# Minibinder designs against a Sphingomonadaceae DUF4105 domain-containing protein

Target sequence: MFRIFPLLFLLFATFSPVAAKAEVMATFYSHDFGDHFPHAFVKLKGKVDSTGEQVDTNYGFTAVNVSPAILMGSVKGMIETKGDKYIASSNAHFTLRLSDAEYFKLMSFVDKWRNLPGKSYSLNNRNCVHFAMEAAALLGLNVNRKSKFFKKPKSFLLEVMKLNPGLKL

Starting minibinder: MKVTKIDLPNGEGGIAYIYIVELDDEDSKGDDDDEFTMADLVANIFEIHLKKLKKRFRIVKETKYVVRAFVYVDNQ

Folding the sequences together gives this model.
Amino acid sequence: MFRIFPLLFLLFATFSPVAAKAEVMATFYSHDFGDHFPHAFVKLKGKVDSTGEQVDTNYGFTAVNVSPAILMGSVKGMIETKGDKYIASSNAHFTLRLSDAEYFKLMSFVDKWRNLPGKSYSLNNRNCVHFAMEAAALLGLNVNRKSKFFKKPKSFLLEVMKLNPGLKL
Amino acid sequence: MKVTKIDLPNGEGGIAYIYIVELDDEDSKGDDDDEFTMADLVANIFEIHLKKLKKRFRIVKETKYVVRAFVYVDNQ
Repeated sequence: MFRIFPLLFLLFATFSPVAAKAEVMATFYSHDFGDHFPHAFVKLKGKVDSTGEQVDTNYGFTAVNVSPAILMGSVKGMIETKGDKYIASSNAHFTLRLSDAEYFKLMSFVDKWRNLPGKSYSLNNRNCVHFAMEAAALLGLNVNRKSKFFKKPKSFLLEVMKLNPGLKL
Repeated sequence: MKVTKIDLPNGEGGIAYIYIVELDDEDSKGDDDDEFTMADLVANIFEIHLKKLKKRFRIVKETKYVVRAFVYVDNQ
């Protein structure tokens, strides 16, 4: 009895997954007009396998100031991180499991847009939907780069799901 | 849409800022998945902005040719 118990314990330890892969999950969200300005953003949660880094954050691209100047042309943009209450009232559309390479590529993309100089935000040419579009494309999804929904975060992300059958939460 | 900005001195050292927003049919349409329109976006931008400035504004909606004017006064 005693000899079998230690051996069975060691066998369970050796057959247990060493760790469930703690890959970073990327979830694409839209936010309706509850805050008076529609948004699209990407939430990242999990663990980077190669470094052990824990990730729990989100990124979207928006105007620094919401003002009528947005209607007249380009304004200063920024990468914005939203709080838990904002995320909880947002629409989750689909989730991707990221390899470390995909995660690092996405972070380089976020840093590139964070560091865009001057008046980087444009309703027509570089808004939160363009950010989500480029993020989806660099993660290997098919996107319509001439989407009629380029100002409509919810409709845009639903279009991405139609172009990529099998996307789910 | 087409947006025109007009700055009018108000005779008291302030400026009346007038925005004329001309919406087309597509700007006033939702879609099957989202009833939000570009007209709603315009209204929301002004609401957010004026809440910060605590300024009054007036919306003038005209006939089916739809000229929307957002008027507020900023005393400088």

All structures and effects on binding described here come from computation, not from experiment.

## The binder helix and its neighbouring strand

The first design carries N44Q in the binder helix, where Asn44 hydrogen-bonds to the backbone of target His36. Grafting N44Q onto the starting sequence improves its predicted grip on the target. Gln44 keeps that bond, adds one to the backbone of target Gly34 and rests against target Phe33 and Phe37. Its extra methylene probably helps the amide reach along this loop. The design becomes the running best.

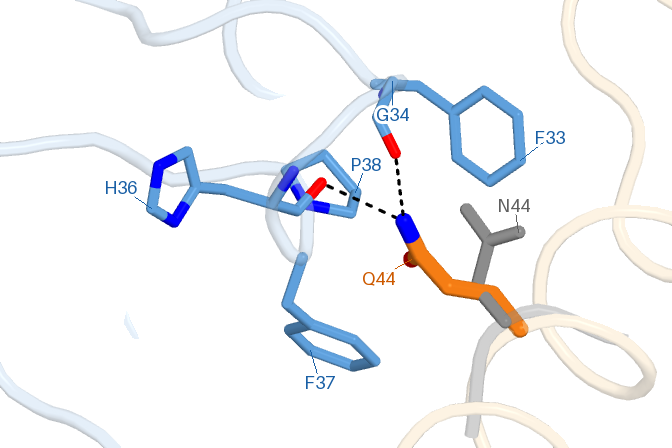
N44Q beside target Phe33, Gly34, His36 and Phe37, with the old side chain in gray, the new one in orange and target residues in blue. Only one of the repeated predictions is pictured each time, with dashes for its possible hydrogen bonds; some don't hold up in repeat predictions, and the text doesn't count them.

M38W/K52M changes both ends of the helix. Binder Met38 lies against target Lys151, while binder Lys52 only grazes target Asn65 and Val66. The predicted outcome is a loss of affinity. Trp38 reaches target Leu123 as well as Lys151, and Met52 finds no lasting partner. The bulky indole or the loss of the lysine could be responsible, and neither mutation is kept.

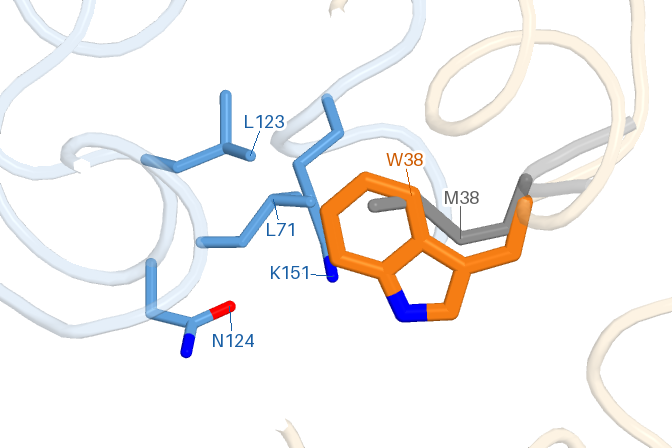
M38W with target Leu71, Leu123, Asn124 and Lys151.

H49I replaces a helix histidine that sits against target Ser67 and Pro68. For this variant, we'd expect binding to be far weaker than the running best's. Ile49 touches the same pair, but contacts shift elsewhere: binder Leu41 trades target Pro38 for Leu123, and binder Ile45 leaves target Ser67. A β-branched side chain may seat the helix less well than a flat ring does. His49 stays.

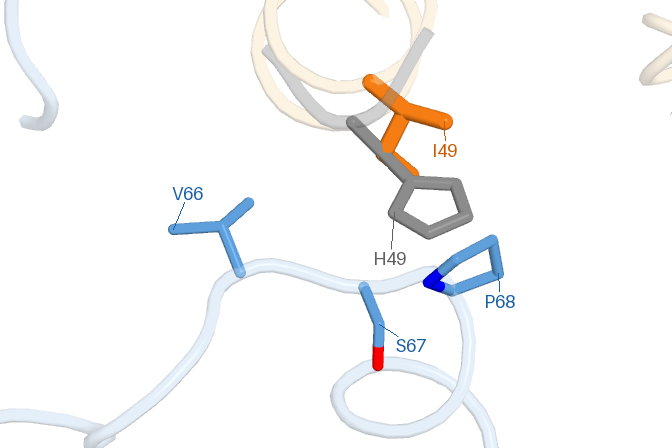
H49I with target Val66, Ser67 and Pro68.

Y19K/D40K puts lysines in place of binder Tyr19, a second-strand residue touching target Pro68, and binder Asp40, a helix residue touching target Phe33. Once both are in the sequence, predicted affinity is much lower. Lys40 still meets Phe33, but Lys19 has no stable contact. Losing the tyrosine ring is a plausible cause, as is adding positive charge near a lysine-rich site. The pair is dropped.

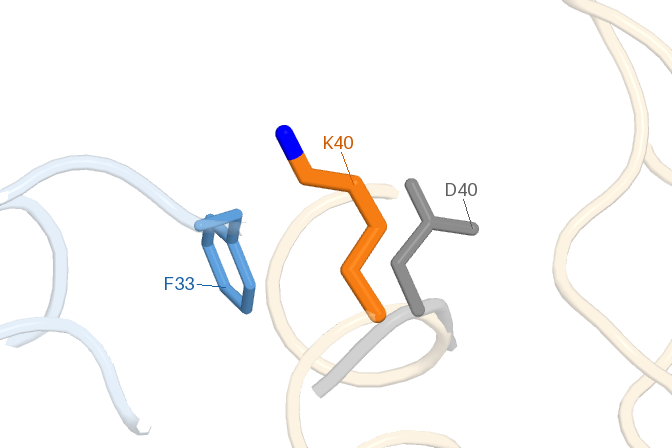
D40K beside target Phe33.

F46W/K52R enlarges two helix residues: Phe46, which covers target Pro68 and Leu71, and Lys52, at the fringe of target Asn65 and Val66. The modelled interface is likely worse than that of the running best. Arg52 settles against Asn65, while Trp46 keeps Pro68 but loses Leu71. The indole may fit this hydrophobic patch poorly, though its effect is not isolated. Neither mutation goes forward.

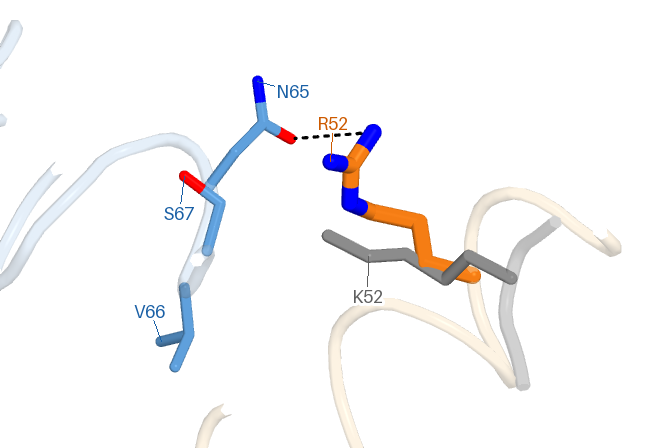
K52R with target Asn65, Val66 and Ser67.

## Around target Lys151 and Ser155

M38E puts an acid where binder Met38 leans on target Lys151. Adding it to the running best loosens the predicted grip. Glu38 keeps the contact and forms a salt bridge with the lysine, but an exposed ion pair may not repay the cost of partly desolvating the charges. Met38 is retained.

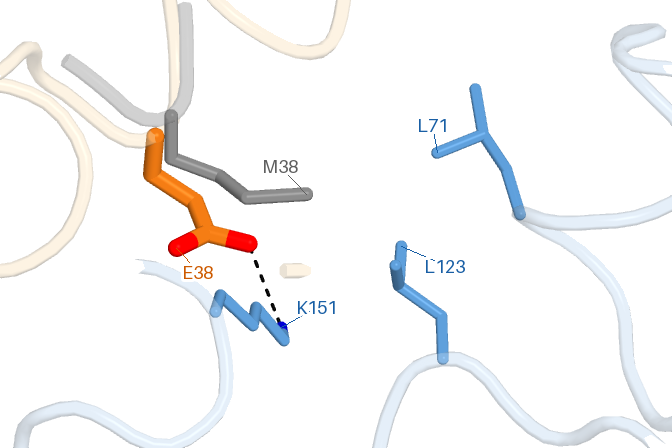
M38E with target Leu71, Leu123 and Lys151.

D33T alters the binder's acidic loop, where Asp33 touches target Ser155 and Leu158. The prediction is essentially no change in affinity. Thr33 hydrogen-bonds to Ser155 and contacts target Phe149 in place of Leu158, apparently an even exchange. The running best keeps Asp33.

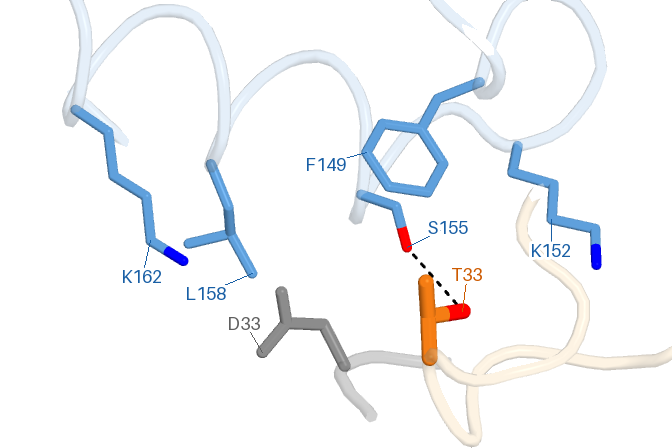
D33T with target Phe149, Lys152, Ser155 and Leu158.

## The patches at target Pro68 and Pro38

Y19L swaps the binder's strand tyrosine, which rests on target Pro68, for a smaller aliphatic residue. We'd expect this variant to bind much more weakly than the running best. Leu19 touches target Met72 instead of Pro68, and binder Val3 loses its own contact with Met72. Hydrophobicity alone seems insufficient here, and the ring may help position the strands. The mutation is discarded.

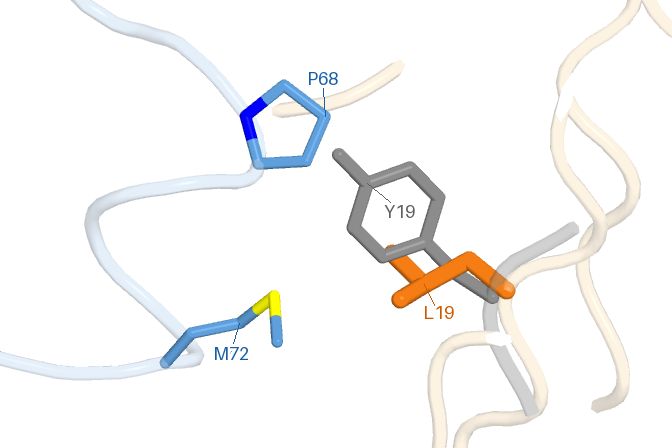
Y19L with target Pro68 and Met72.

L41M changes a helix leucine that nestles against target Phe37 and Pro38. With L41M in the sequence, computed affinity is lower. Met41 holds Phe37 and extends to target Leu123 and Lys151, but gives up Pro38. Compact, branched leucine probably fills this spot better than a flexible chain, and it stays.

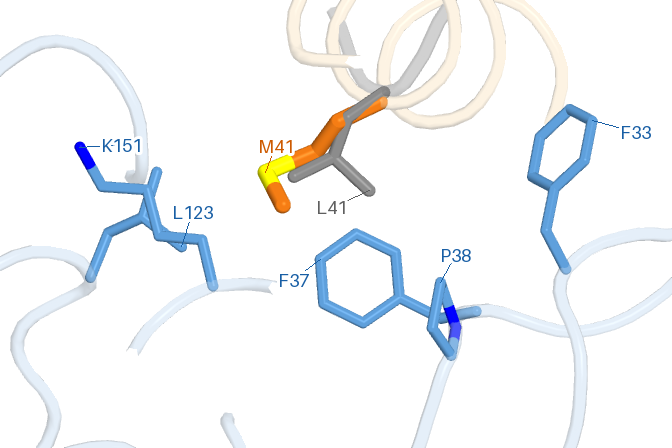
L41M with target Phe37, Pro38, Leu123 and Lys151.

F36Y/A43I combines a loop mutation with a helix mutation. Binder Phe36 contacts target Phe33, Pro38 and Lys152, with a backbone hydrogen bond to Lys152, whereas binder Ala43 has no consistent contact. The computed interface is likely better than that of the running best. Tyr36 preserves those interactions and adds a hydrogen bond to the backbone of target Lys151. Nearby, binder Asp32 and Asp33 gain salt bridges to target Lys148 and Lys152, respectively. The hydroxyl offers a plausible explanation, but Ile43 could help indirectly despite having no stable target contact. Both mutations join N44Q in the running best.

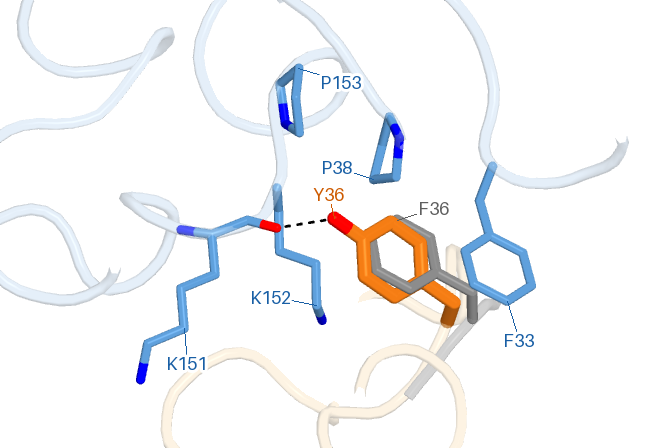
F36Y with target Phe33, Pro38, Lys151 and Lys152.

## The helix face and the strands

Q44H/I45Q alters the middle of the helix. Binder Gln44 touches target Phe33 and Phe37 and bonds to the backbone of Gly34 and His36, while binder Ile45 sits among target Phe37, Val66, Ser67 and Leu71. Grafting the pair onto the running best weakens its modelled hold. His44 keeps the aromatic contacts but neither hydrogen bond. Gln45 bonds to the Ser67 backbone but loses Val66. The missing bonds or a polar group in a largely hydrophobic site could explain the decline, and the pair is set aside.

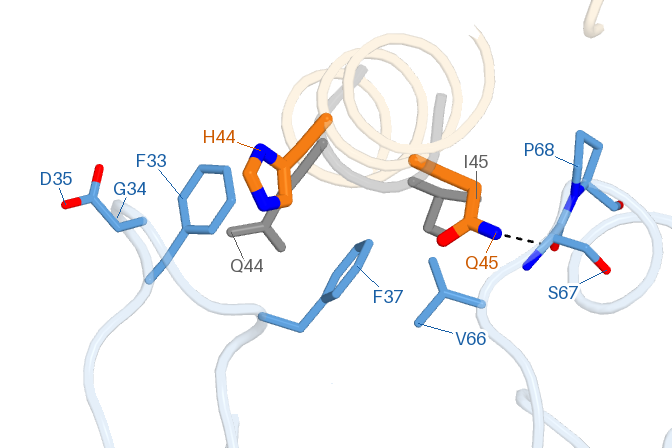
Q44H/I45Q with target Phe33, Gly34, Phe37, Val66 and Ser67.

V3F/Y19R changes the first two strands. Binder Val3 touches target Leu71 and Met72, while binder Tyr19 has no persistent contact in the current running best. The predicted outcome is a large loss of affinity. The variant cannot be placed reliably on the target, so contacts cannot explain the result. Crowding at position 3 and loss of the tyrosine are both possible causes. Neither mutation is kept.

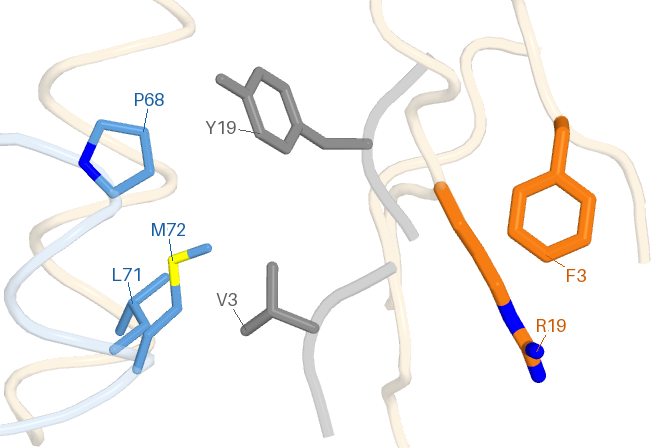
V3F/Y19R laid onto the earlier design's pose, with target Pro68, Leu71 and Met72.

Q44N shortens the binder glutamine that spans target Phe33, Gly34, His36 and Phe37, restoring the starting residue. For this variant, we'd expect binding on par with the running best's. Asn44 retains Phe33 and the bond to the Gly34 backbone, and binder Ile48 picks up target His36. Glutamine's earlier advantage therefore seems to depend on context, fading with F36Y/A43I present. Gln44 remains in place.

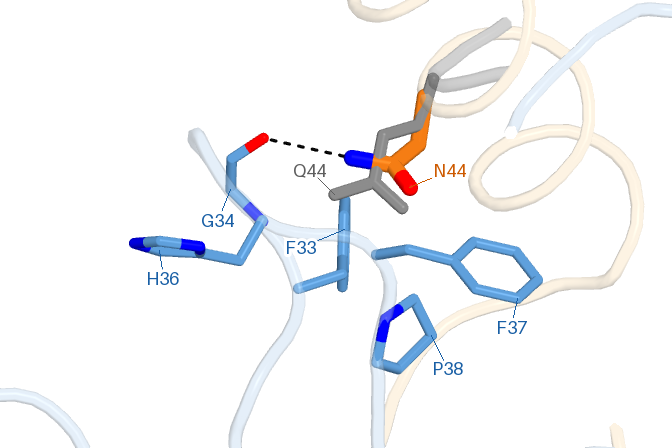
Q44N with target Phe33, Gly34, His36 and Phe37.

D40Y/H49Y puts tyrosines on the helix, where Asp40 meets target Phe33 and His49 meets target Ser67 and Pro68. Once they are in, predicted affinity is about the same. Each tyrosine keeps its predecessor's partners. This fits a preference for a flat ring at position 49, although the two mutations could be offsetting each other. The running best is unchanged.

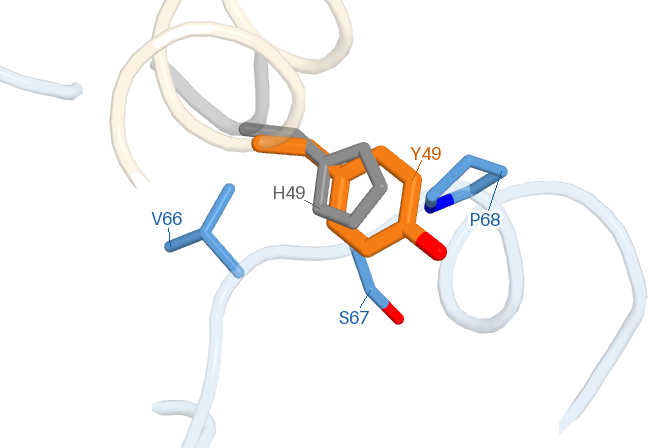
H49Y with target Val66, Ser67 and Pro68.

## The loop beside target Lys148

K29M replaces a binder loop lysine that only brushes target Lys148. The modelled interface is likely about equal to that of the running best. Met29 lies against Lys148, but this contact is probably too peripheral to matter, and the mutation is not adopted.

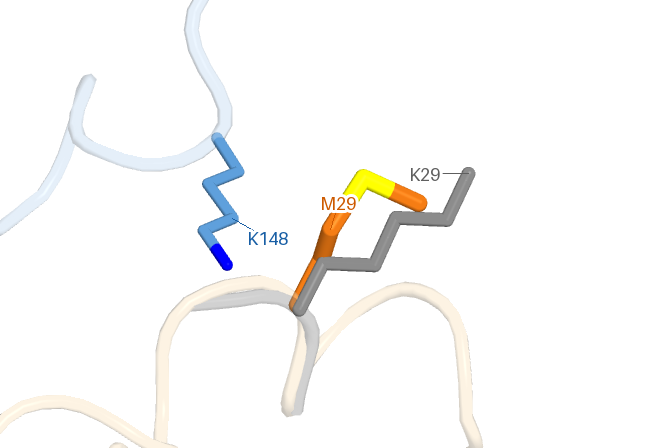
K29M beside target Lys148.

## The whole interface

The best design overall is F36Y/A43I/N44Q. It is predicted to bind far better than the starting design, and its interface is modelled with confidence.

Final sequence: MKVTKIDLPNGEGGIAYIYIVELDDEDSKGDDDDEYTMADLVIQIFEIHLKKLKKRFRIVKETKYVVRAFVYVDNQ

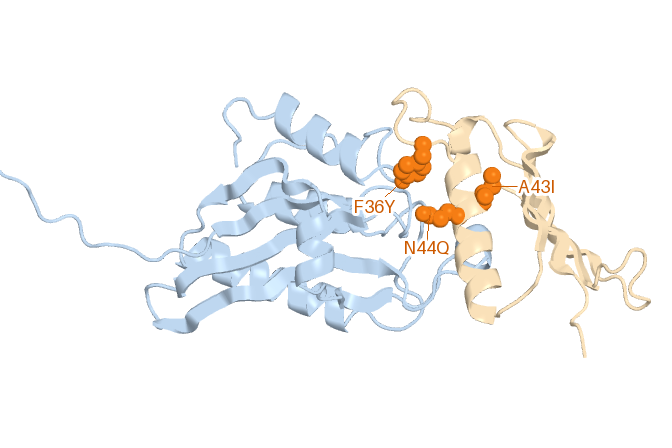
The final complex, with the target in pale blue, the binder in pale orange and side chains that differ from the start as orange spheres.

The predictions favor a hydrophobic helix face, with binder Leu41, Val42, Ile45, Phe46 and Ile48 covering target Phe37, Pro38, Val66, Pro68 and Leu71. Around that face, they favor an amide at binder position 44 to bond with the target backbone, a flat ring at 49, methionine at 38 and tyrosine at 19. In the binder loop, they favor Tyr36, tested only alongside Ile43, in a pose that pairs nearby aspartates with target Lys148 and Lys152. Binder positions 29 and 33 tolerate the mutations tried.

The changes to avoid most are isoleucine at 49 and replacement of Tyr19, since every design carrying either has a large predicted loss. Methionine at 41 and glutamate at 38 are also disfavored, as are the paired mutations that bring tryptophan to 38 or 46, or glutamine to 45. On this target, preserving the shape of the existing packing appears to matter more than adding a contact or a salt bridge.